Client: A methionine on the target's first helix sits among a leucine and two methionines from my minibinder. The target is cytokinin riboside 5'-monophosphate phosphoribohydrolase.

Target sequence: MPKMQIMTDIEAKPFTVAVFCGSKPGKNPEYMKAASDLAHVFHREGWNLVYGGGTTGIMGEVSRTLVSLSGPHSVHGVIPSPLSEKEQENLTATSAESKLYGVHTVVPDMHTRKRMMAQESNAFIALPGGYGTAEELFEIVTWNQLGIHDLPIILLNVDGFWDGIVGWVQKAVEDQFVVGDCGGIIKVANSVEEVPKLIREYKPATGRFNLTWGKE

Starting binder: MDELLNELEALFRRAGMDVDVHAIYEALDVESEAAIREMRNASGRLSPEDRKEFRRIMSRMMELEAQ

A model of the two together, with the target as the first chain:
């Protein structure tokens, strides 16, 4: 029956979660620990990872750990060709070494990287990182606010790393630059173990723009 | 069939989701992209244990449709 084939196809597709995170480990050892712990959560939940494809710092820790638990097909790295040498150790290494960080796709630019990552994803998580991480986070937040997607966005606040951003969102709500319950577009996790429940229970914020965009 | 669709709705509610499975299942008659996406999101958020139950209910649905 066509309807049951549709249901079977739905069940067969893996749940994929994007992770935005830094290419450096940062000073606090809890950042790298959170990356490893999050990969264990991914393994237990049966989630696939899509990420920026880097092999260093937090990026390398989450990808490498998940590959060791779930195999290389559980991880998809999307690498813009201008950044491949900066975020990759030994990008020209053997295919076996490259498989330690998952299966990767090289794309021509950052716009294509972000679009592909978003199109594959059923949820988004930010770990600690720099400007690139924050930019990726707020692009997805803005897309949610504009109604482009209604998917979960989780900020994993390791040892208060994201307190400044959380404070900024609260101020933006207070000063009415963020209206409705759109201050709730980002859900804050205080531990990796909270993430599955926050994703499962996520409800789109009210007061978002209900615009119709092109098919994605 | 209605009873099995109720079981799916109860599974989702136990997992913290409010999903109108009956409306989604009917919309699949016309291969609604929105219905497919909604079921994909909901079923994908289930824990591994709840996904096993989802598959069990689906197996019963397939047996019923084969009659």
């Amino acid at each position: 029956m066509p309807k049951m084939q549709i249901m079977t196809d739905i069940e067969a597709k893996p749940f994929t979660v994007a992770v935005f995170c830094g290419s450096k480990p940062g000073k606090n050892p809890e950042y790298m620990k959170a990356a490893s712990d999050l990969a264990h959560v991914f393994h237990r939940e049966g989630w696939n990872l899509v990420y920026g494809g880097g092999t260093t710092g937090i990026m390398g820790e989450v990808s490498r750990t998940l590959v060791s638990l779930s195999g290389p097909h559980s991880v998809h790295g999307v690498i813009p060709s201008p950044l491949s040498e900066k975020e990759q150790e030994n990008l020209t290494a053997t295919s076996a070494e490259s498989k330690l960080y998952g299966v990767h796709t090289v794309v021509p630019d950052m716009h294509t990287r972000k679009r592909m990552m978003a199109q594959e994803s059923n949820a988004f998580i930010a770990l600690p990182g720099g400007y690139g991480t924050a930019e990726e986070l707020f692009e997805i937040v803005t897309w949610n606010q504009l109604g482009i997607h209604d998917l979960p966005i989780i900020l994993l606040n390791v040892d208060g790393f994201w307190d400044g951003i959380v404070g900024w969102v609260q101020k933006a709500v207070e000063d009415q630059f963020v209206v409705g319950d759109c201050g709730g577009i980002i859900k804050v996790a205080n531990s990796v173990e909270e993430v599955p429940k926050l994703i499962r229970e996520y409800k789109p914020a009210t007061g978002r723009f209900n615009l119709t965009w092109g098919k994605e | 069939m209605d009873e099995l669709l109720n079981e799916l709705e109860a599974l989702f509610r136990r997992a913290g989701m409010d999903v109108d499975v009956h409306a989604i299942y009917e919309a699949l008659d016309v291969e609604s992209e929105a219905a497919i996406r909604e079921m994909r999101n909901a079923s994908g958020r289930l824990s591994p244990e709840d996904r096993k139950e989802f598959r069990r209910i689906m197996s019963r649905m397939m047996e019923l449709e084969a009659q």

Consultant: That is target Met7, which forms a hydrophobic strip with Met4, Ile6 and Ile10, bordered by Lys3 and Glu11. Binder helices 2, 3 and 4 gather around it. All structures and binding effects here are computed predictions, not experimental measurements.

Client: What happens with binder Tyr25 to Trp in helix 2 and Met62 to Lys in helix 4?

Consultant: The pair is computed to be favorable and becomes the parent. Trp25 keeps tyrosine's backbone hydrogen bond to target Lys3 and its packing against Lys3 and Met4. Position 62 leaves target Met4 for Thr8 and a salt bridge with Glu11, while binder Ala15 loses target Arg200. Either the larger ring or the charge pair could explain the gain.

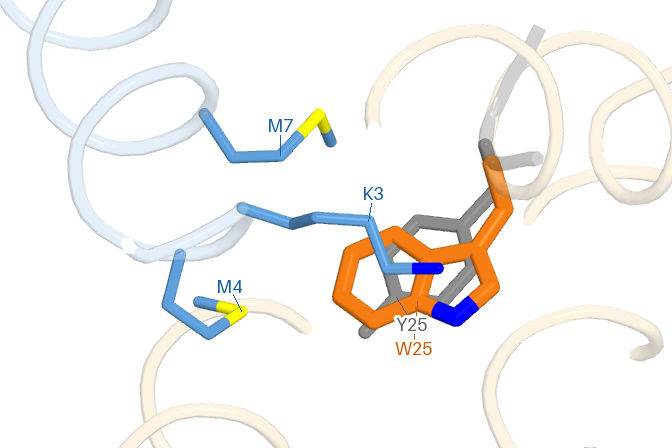
Binder Tyr25 to Trp, with the old side chain gray, the new one orange, and target Lys3, Met4 and Met7 blue. Dashes in these pictures mark polar contacts in a single prediction; a bond that most other predictions lack is treated as absent in the text.

Client: And Trp25 to Val with Arg40 to Leu in helix 3?

Consultant: This variant is computed to be strongly unfavorable, with no reliable placement. Leucine removes a positive charge near target Lys13, but valine may be too small to replace the ring against target Lys3 and Met4. Their effects cannot be separated.

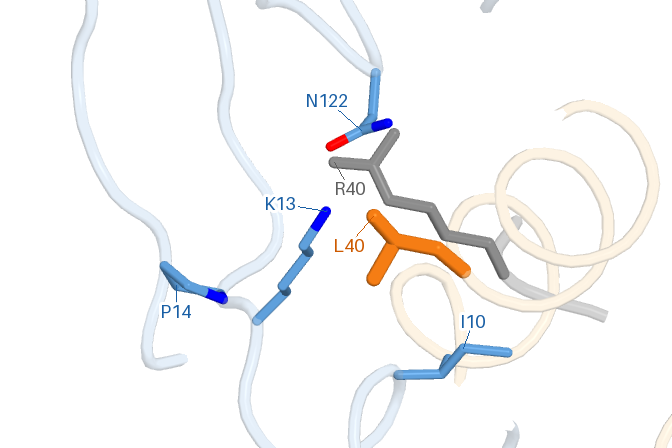
Binder Arg40 to Leu near target Ile10, Lys13, Pro14 and Asn122.

Client: What about Arg55 to Lys in helix 4?

Consultant: It is computed to be about neutral, so the parent stays. Both positive side chains rest against target Glu11, apparently interchangeably.

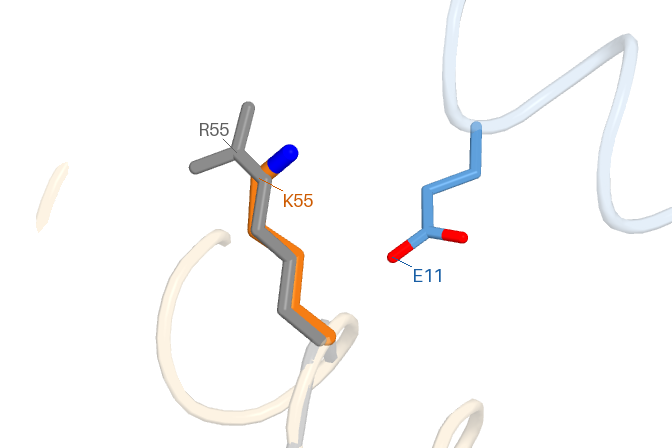
Binder Arg55 to Lys beside target Glu11.

Client: How does Arg40 to Gln fare?

Consultant: On its own it is computed to be favorable, and it carries forward. Arginine holds a like charge near target Lys13, whereas neutral glutamine lies against Ile10 and Lys13. It probably relieves repulsion while remaining long and polar enough for this spot.

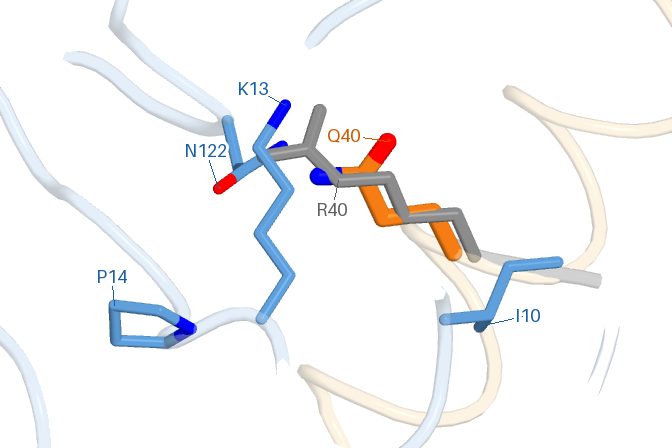
Binder Arg40 to Gln near target Ile10, Lys13, Pro14 and Asn122.

Client: Asp29 to Tyr in helix 2, with Ile36 to Asn and Arg37 to Met in helix 3?

Consultant: Together they are computed to be highly unfavorable. Tyr29 touches target Lys3 and Ile6 and hydrogen-bonds to Met1's backbone, but gives up the Lys3 salt bridge. Asn36 trades packing on target Ile6 and Ile10 for backbone hydrogen bonds and contact with Met7. Met37 loses a faint contact with target Asp150. The new bonds seemingly cannot repay the lost charge pairing and hydrophobic cover.

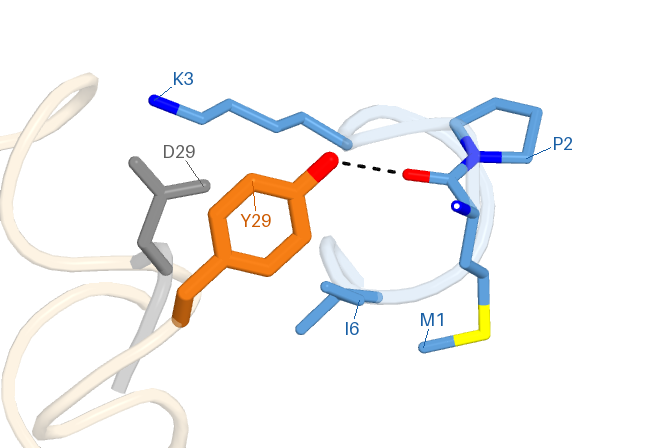
Binder Asp29 to Tyr near target Met1, Pro2, Lys3 and Ile6, with the old binder laid onto the new pose.

Client: Phe54 to Arg and Met61 to Tyr, both in helix 4?

Consultant: That combination is computed to be very unfavorable. Arg54 still touches target Glu11 but forms no salt bridge, and Tyr61 only grazes target Met4, where methionine packs. Binder Met58 and Lys62 also lose Glu11, suggesting that the helix sits less well.

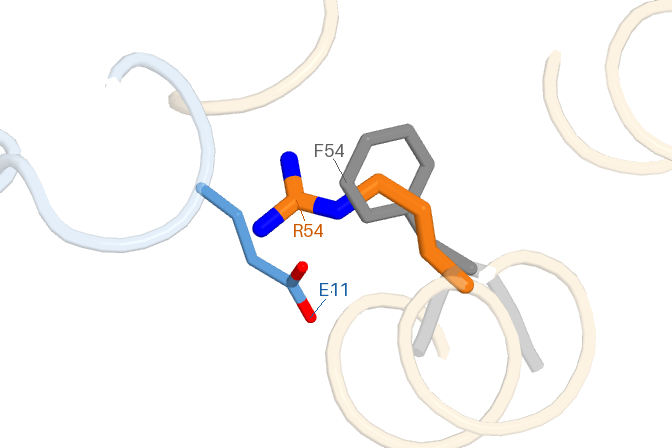
Binder Phe54 to Arg beside target Glu11.

Client: Ala15 to Ser in helix 1, Ser43 to Val in helix 3, and Ser47 to Arg in the following loop?

Consultant: This set is computed to be favorable, giving a new parent. Val43 settles against target Ile10 and Arg47 against target Arg200, which the serines hardly reach. Position 15 stays peripheral. The added packing plausibly outweighs binder Ile36 losing target Ile10 and binder Lys62 losing target Thr8, though no substitution can take sole credit.

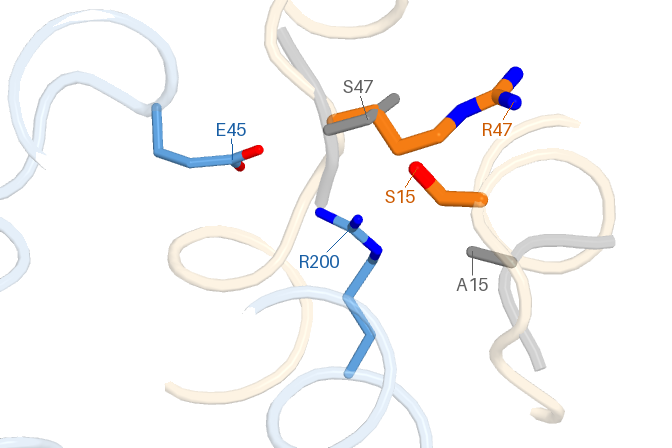
Binder Ser47 to Arg and Ala15 to Ser near target Glu45 and Arg200.

Client: What of Leu28 to Arg in helix 2 with Glu65 to Leu in helix 4?

Consultant: The result is computed to be sharply unfavorable, and no dependable complex emerges. In the parent, Leu28 nestles among target Lys3, Ile6 and Met7, while Glu65 touches target Met4. Putting a positive charge on the strip beside Lys3 is one possible cause.

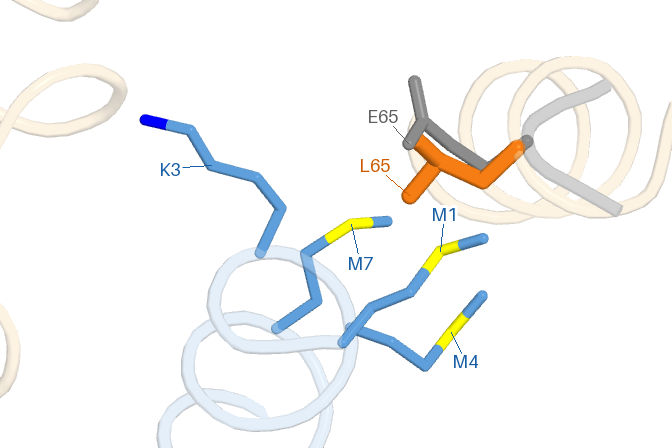
Binder Glu65 to Leu near target Met1, Lys3, Met4 and Met7.

Client: Leu46 to Phe in the loop, plus Glu65 to Asp?

Consultant: These are computed to be strongly unfavorable. Phe46 loses leucine's glancing contacts with target Glu45 and Arg200, while Asp65 retains target Met4. Indirect effects may matter: binder Met58 loses Met4, and binder Arg47 brings its charge close to Arg200.

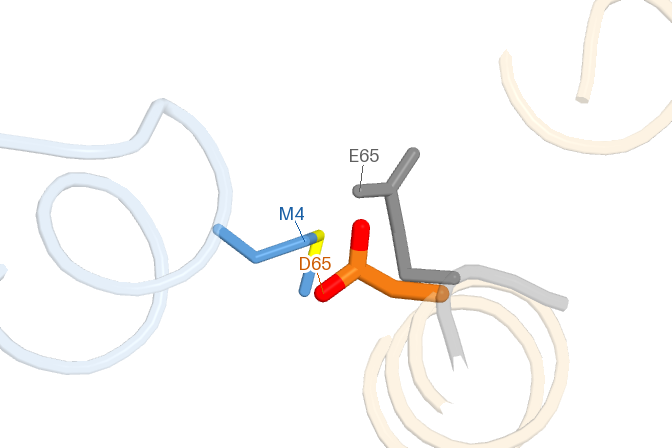
Binder Glu65 to Asp beside target Met4.

Client: Suppose Leu46 to Phe comes with Phe54 to Leu and Lys62 to Leu?

Consultant: That too is computed to be highly unfavorable, leaving the binder's position uncertain. The parent's Phe54 and Lys62 both meet target Glu11, and leucine cannot make lysine's salt bridge. That loss may contribute, alongside the other changes.

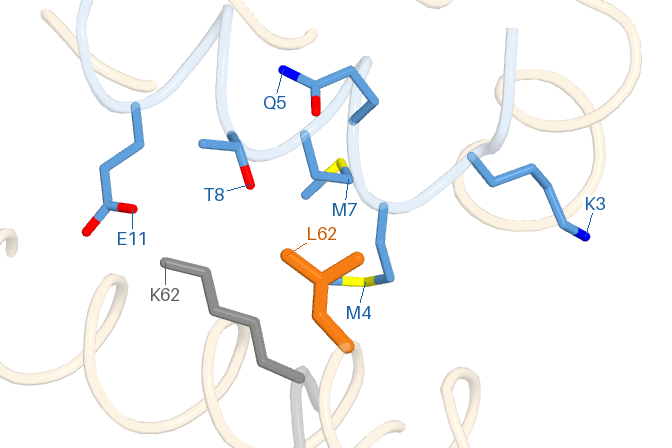
Binder Lys62 to Leu near target Met4, Thr8 and Glu11, with the variant laid onto the earlier design's pose.

Client: Leu28 to Tyr, with Pro48 to Asn at the start of helix 4?

Consultant: The pair is computed to be unfavorable. Tyr28 keeps leucine's partners, while Asn48 swaps packing on target Glu45 for a hydrogen bond to Arg44's backbone. Binder Asp29 and Met58 lose packing on target Lys3 and Met4 respectively, perhaps because the bulkier ring or the missing proline shifts the fit.

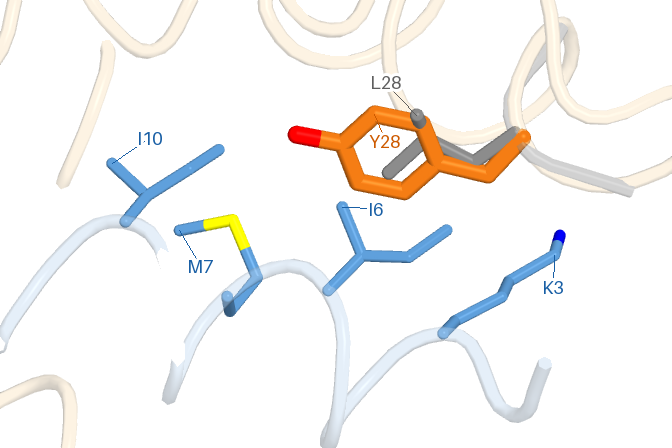
Binder Leu28 to Tyr among target Lys3, Ile6, Met7 and Ile10.

Client: And Asp29 to Trp with Pro48 to Tyr?

Consultant: Adding both rings is computed to be very unfavorable. Trp29 touches target Met1 and Lys3, and Tyr48 covers target Arg44 as well as Glu45. However, the Lys3 salt bridge disappears, as does the one between binder Arg37 and target Asp150. Extra bulk appears a poor exchange for charge pairing.

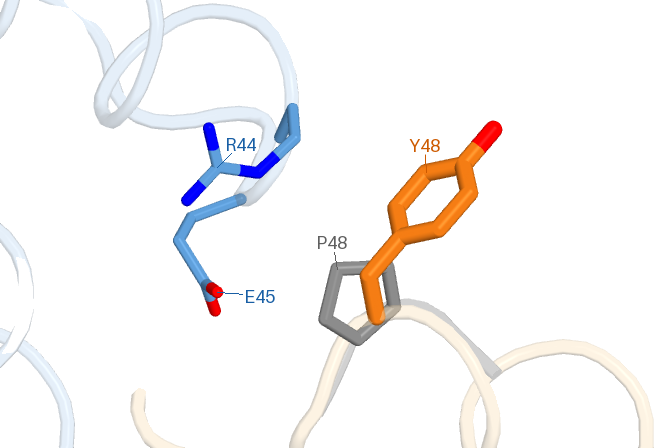
Binder Pro48 to Tyr beside target Arg44 and Glu45.

Client: How about Leu28 to Gln, Leu46 to Met and Phe54 to Arg?

Consultant: This variant is computed to be severely unfavorable, without a trustworthy pose to explain why. Polar groups replace the leucine on the target's strip and the ring against its Glu11, which might undermine packing.

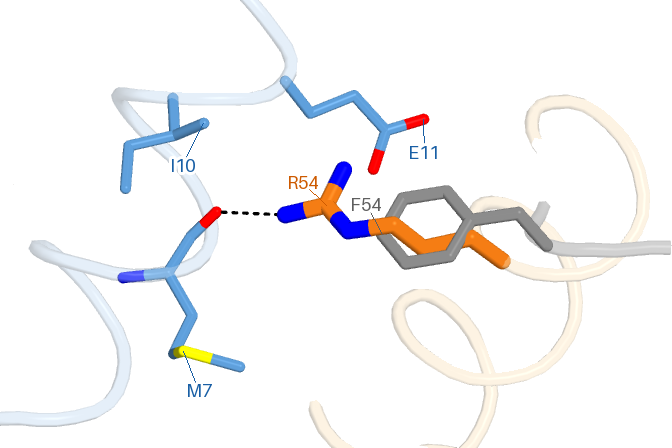
Binder Phe54 to Arg near target Met7, Ile10 and Glu11.

Client: Trp25 to Val, Arg45 to His at the end of helix 3, and Arg47 to His?

Consultant: They are computed to be strongly unfavorable, with no convincing arrangement. The parent's Arg45 reaches target Phe15, Pro152, Ile199 and Arg200, and its Arg47 also meets Arg200. Shortening both, along with Trp25, could loosen that patch and the strip together.

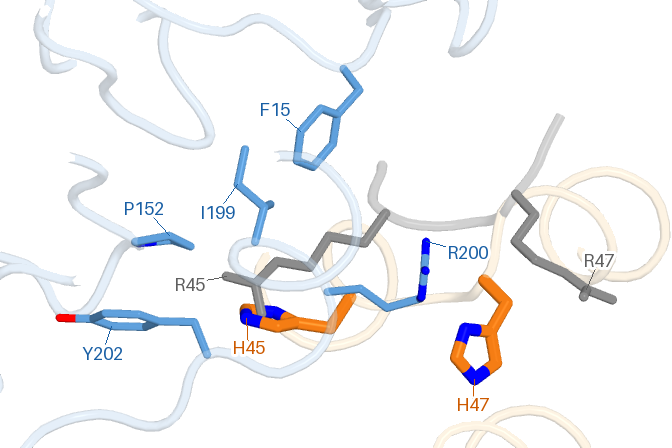
Binder Arg45 to His and Arg47 to His near target Phe15, Pro152, Ile199 and Arg200.

Client: What does Met39 to Trp do in helix 3?

Consultant: Alone, it is computed to be highly unfavorable. Tryptophan keeps target Met7 and Ile10 and adds a hydrogen bond to Met7's backbone. Yet binder Glu31 loses packing on target Met1, and binder Met58 on target Met4 and Glu11. The rigid ring probably displaces its neighbors.

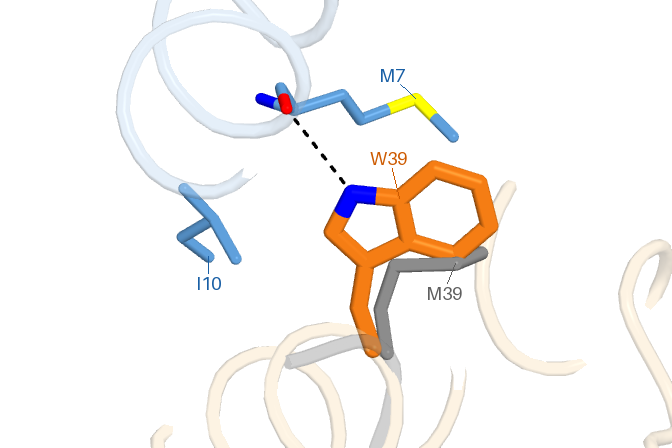
Binder Met39 to Trp against target Met7 and Ile10.

Client: And Arg45 to Ile?

Consultant: It is computed to be very unfavorable. Isoleucine keeps target Phe15, Ile199 and Arg200 and gains a backbone hydrogen bond to Arg200, but misses Pro152. Arginine's reach or charge may matter, though the contacts hardly explain so large a drop.

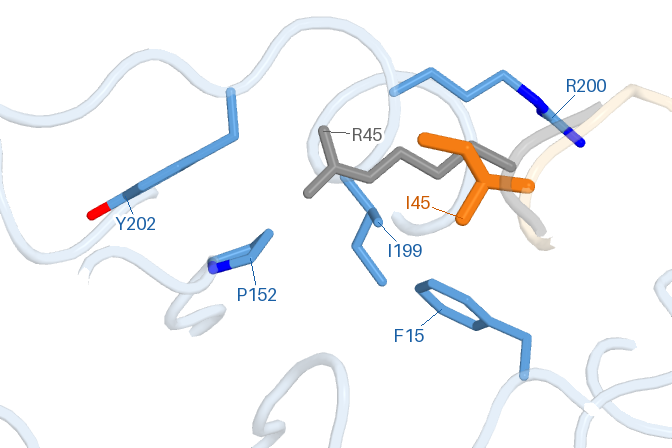
Binder Arg45 to Ile near target Phe15, Pro152, Ile199 and Arg200.

Client: Which design comes out best?

Consultant: The one carrying Ser15, Trp25, Gln40, Val43, Arg47 and Lys62 is computed to be far more favorable than the start, with a confidently predicted interface.

Final binder: MDELLNELEALFRRSGMDVDVHAIWEALDVESEAAIREMQNAVGRLRPEDRKEFRRIMSRMKELEAQ

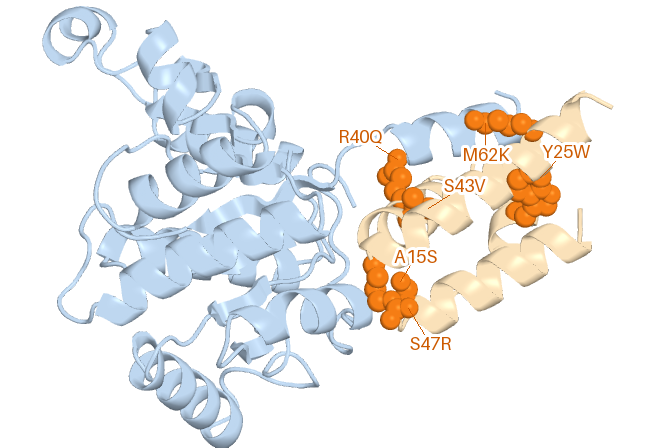
The final complex, with the target pale blue, the binder pale orange, and side chains differing from the start as orange spheres.

Client: So what does this target want?

Consultant: The predictions favor fitted hydrophobic cover over its first helix, from binder Trp25, Leu28, Ile36, Met39, Val43, Phe54, Met58 and Met61. Around that, they favor opposite charges: binder Asp29, Arg37 and Lys62 facing target Lys3, Asp150 and Glu11 respectively. They prefer neutral Gln40 near target Lys13, and a long Arg45 reaching target Phe15 and Pro152. They argue against tryptophan at binder position 39 and isoleucine at 45. Less certainly, since those substitutions come in combinations, they discourage shrinking Trp25, making the hydrophobic cover polar, or trading salt bridges for bulk.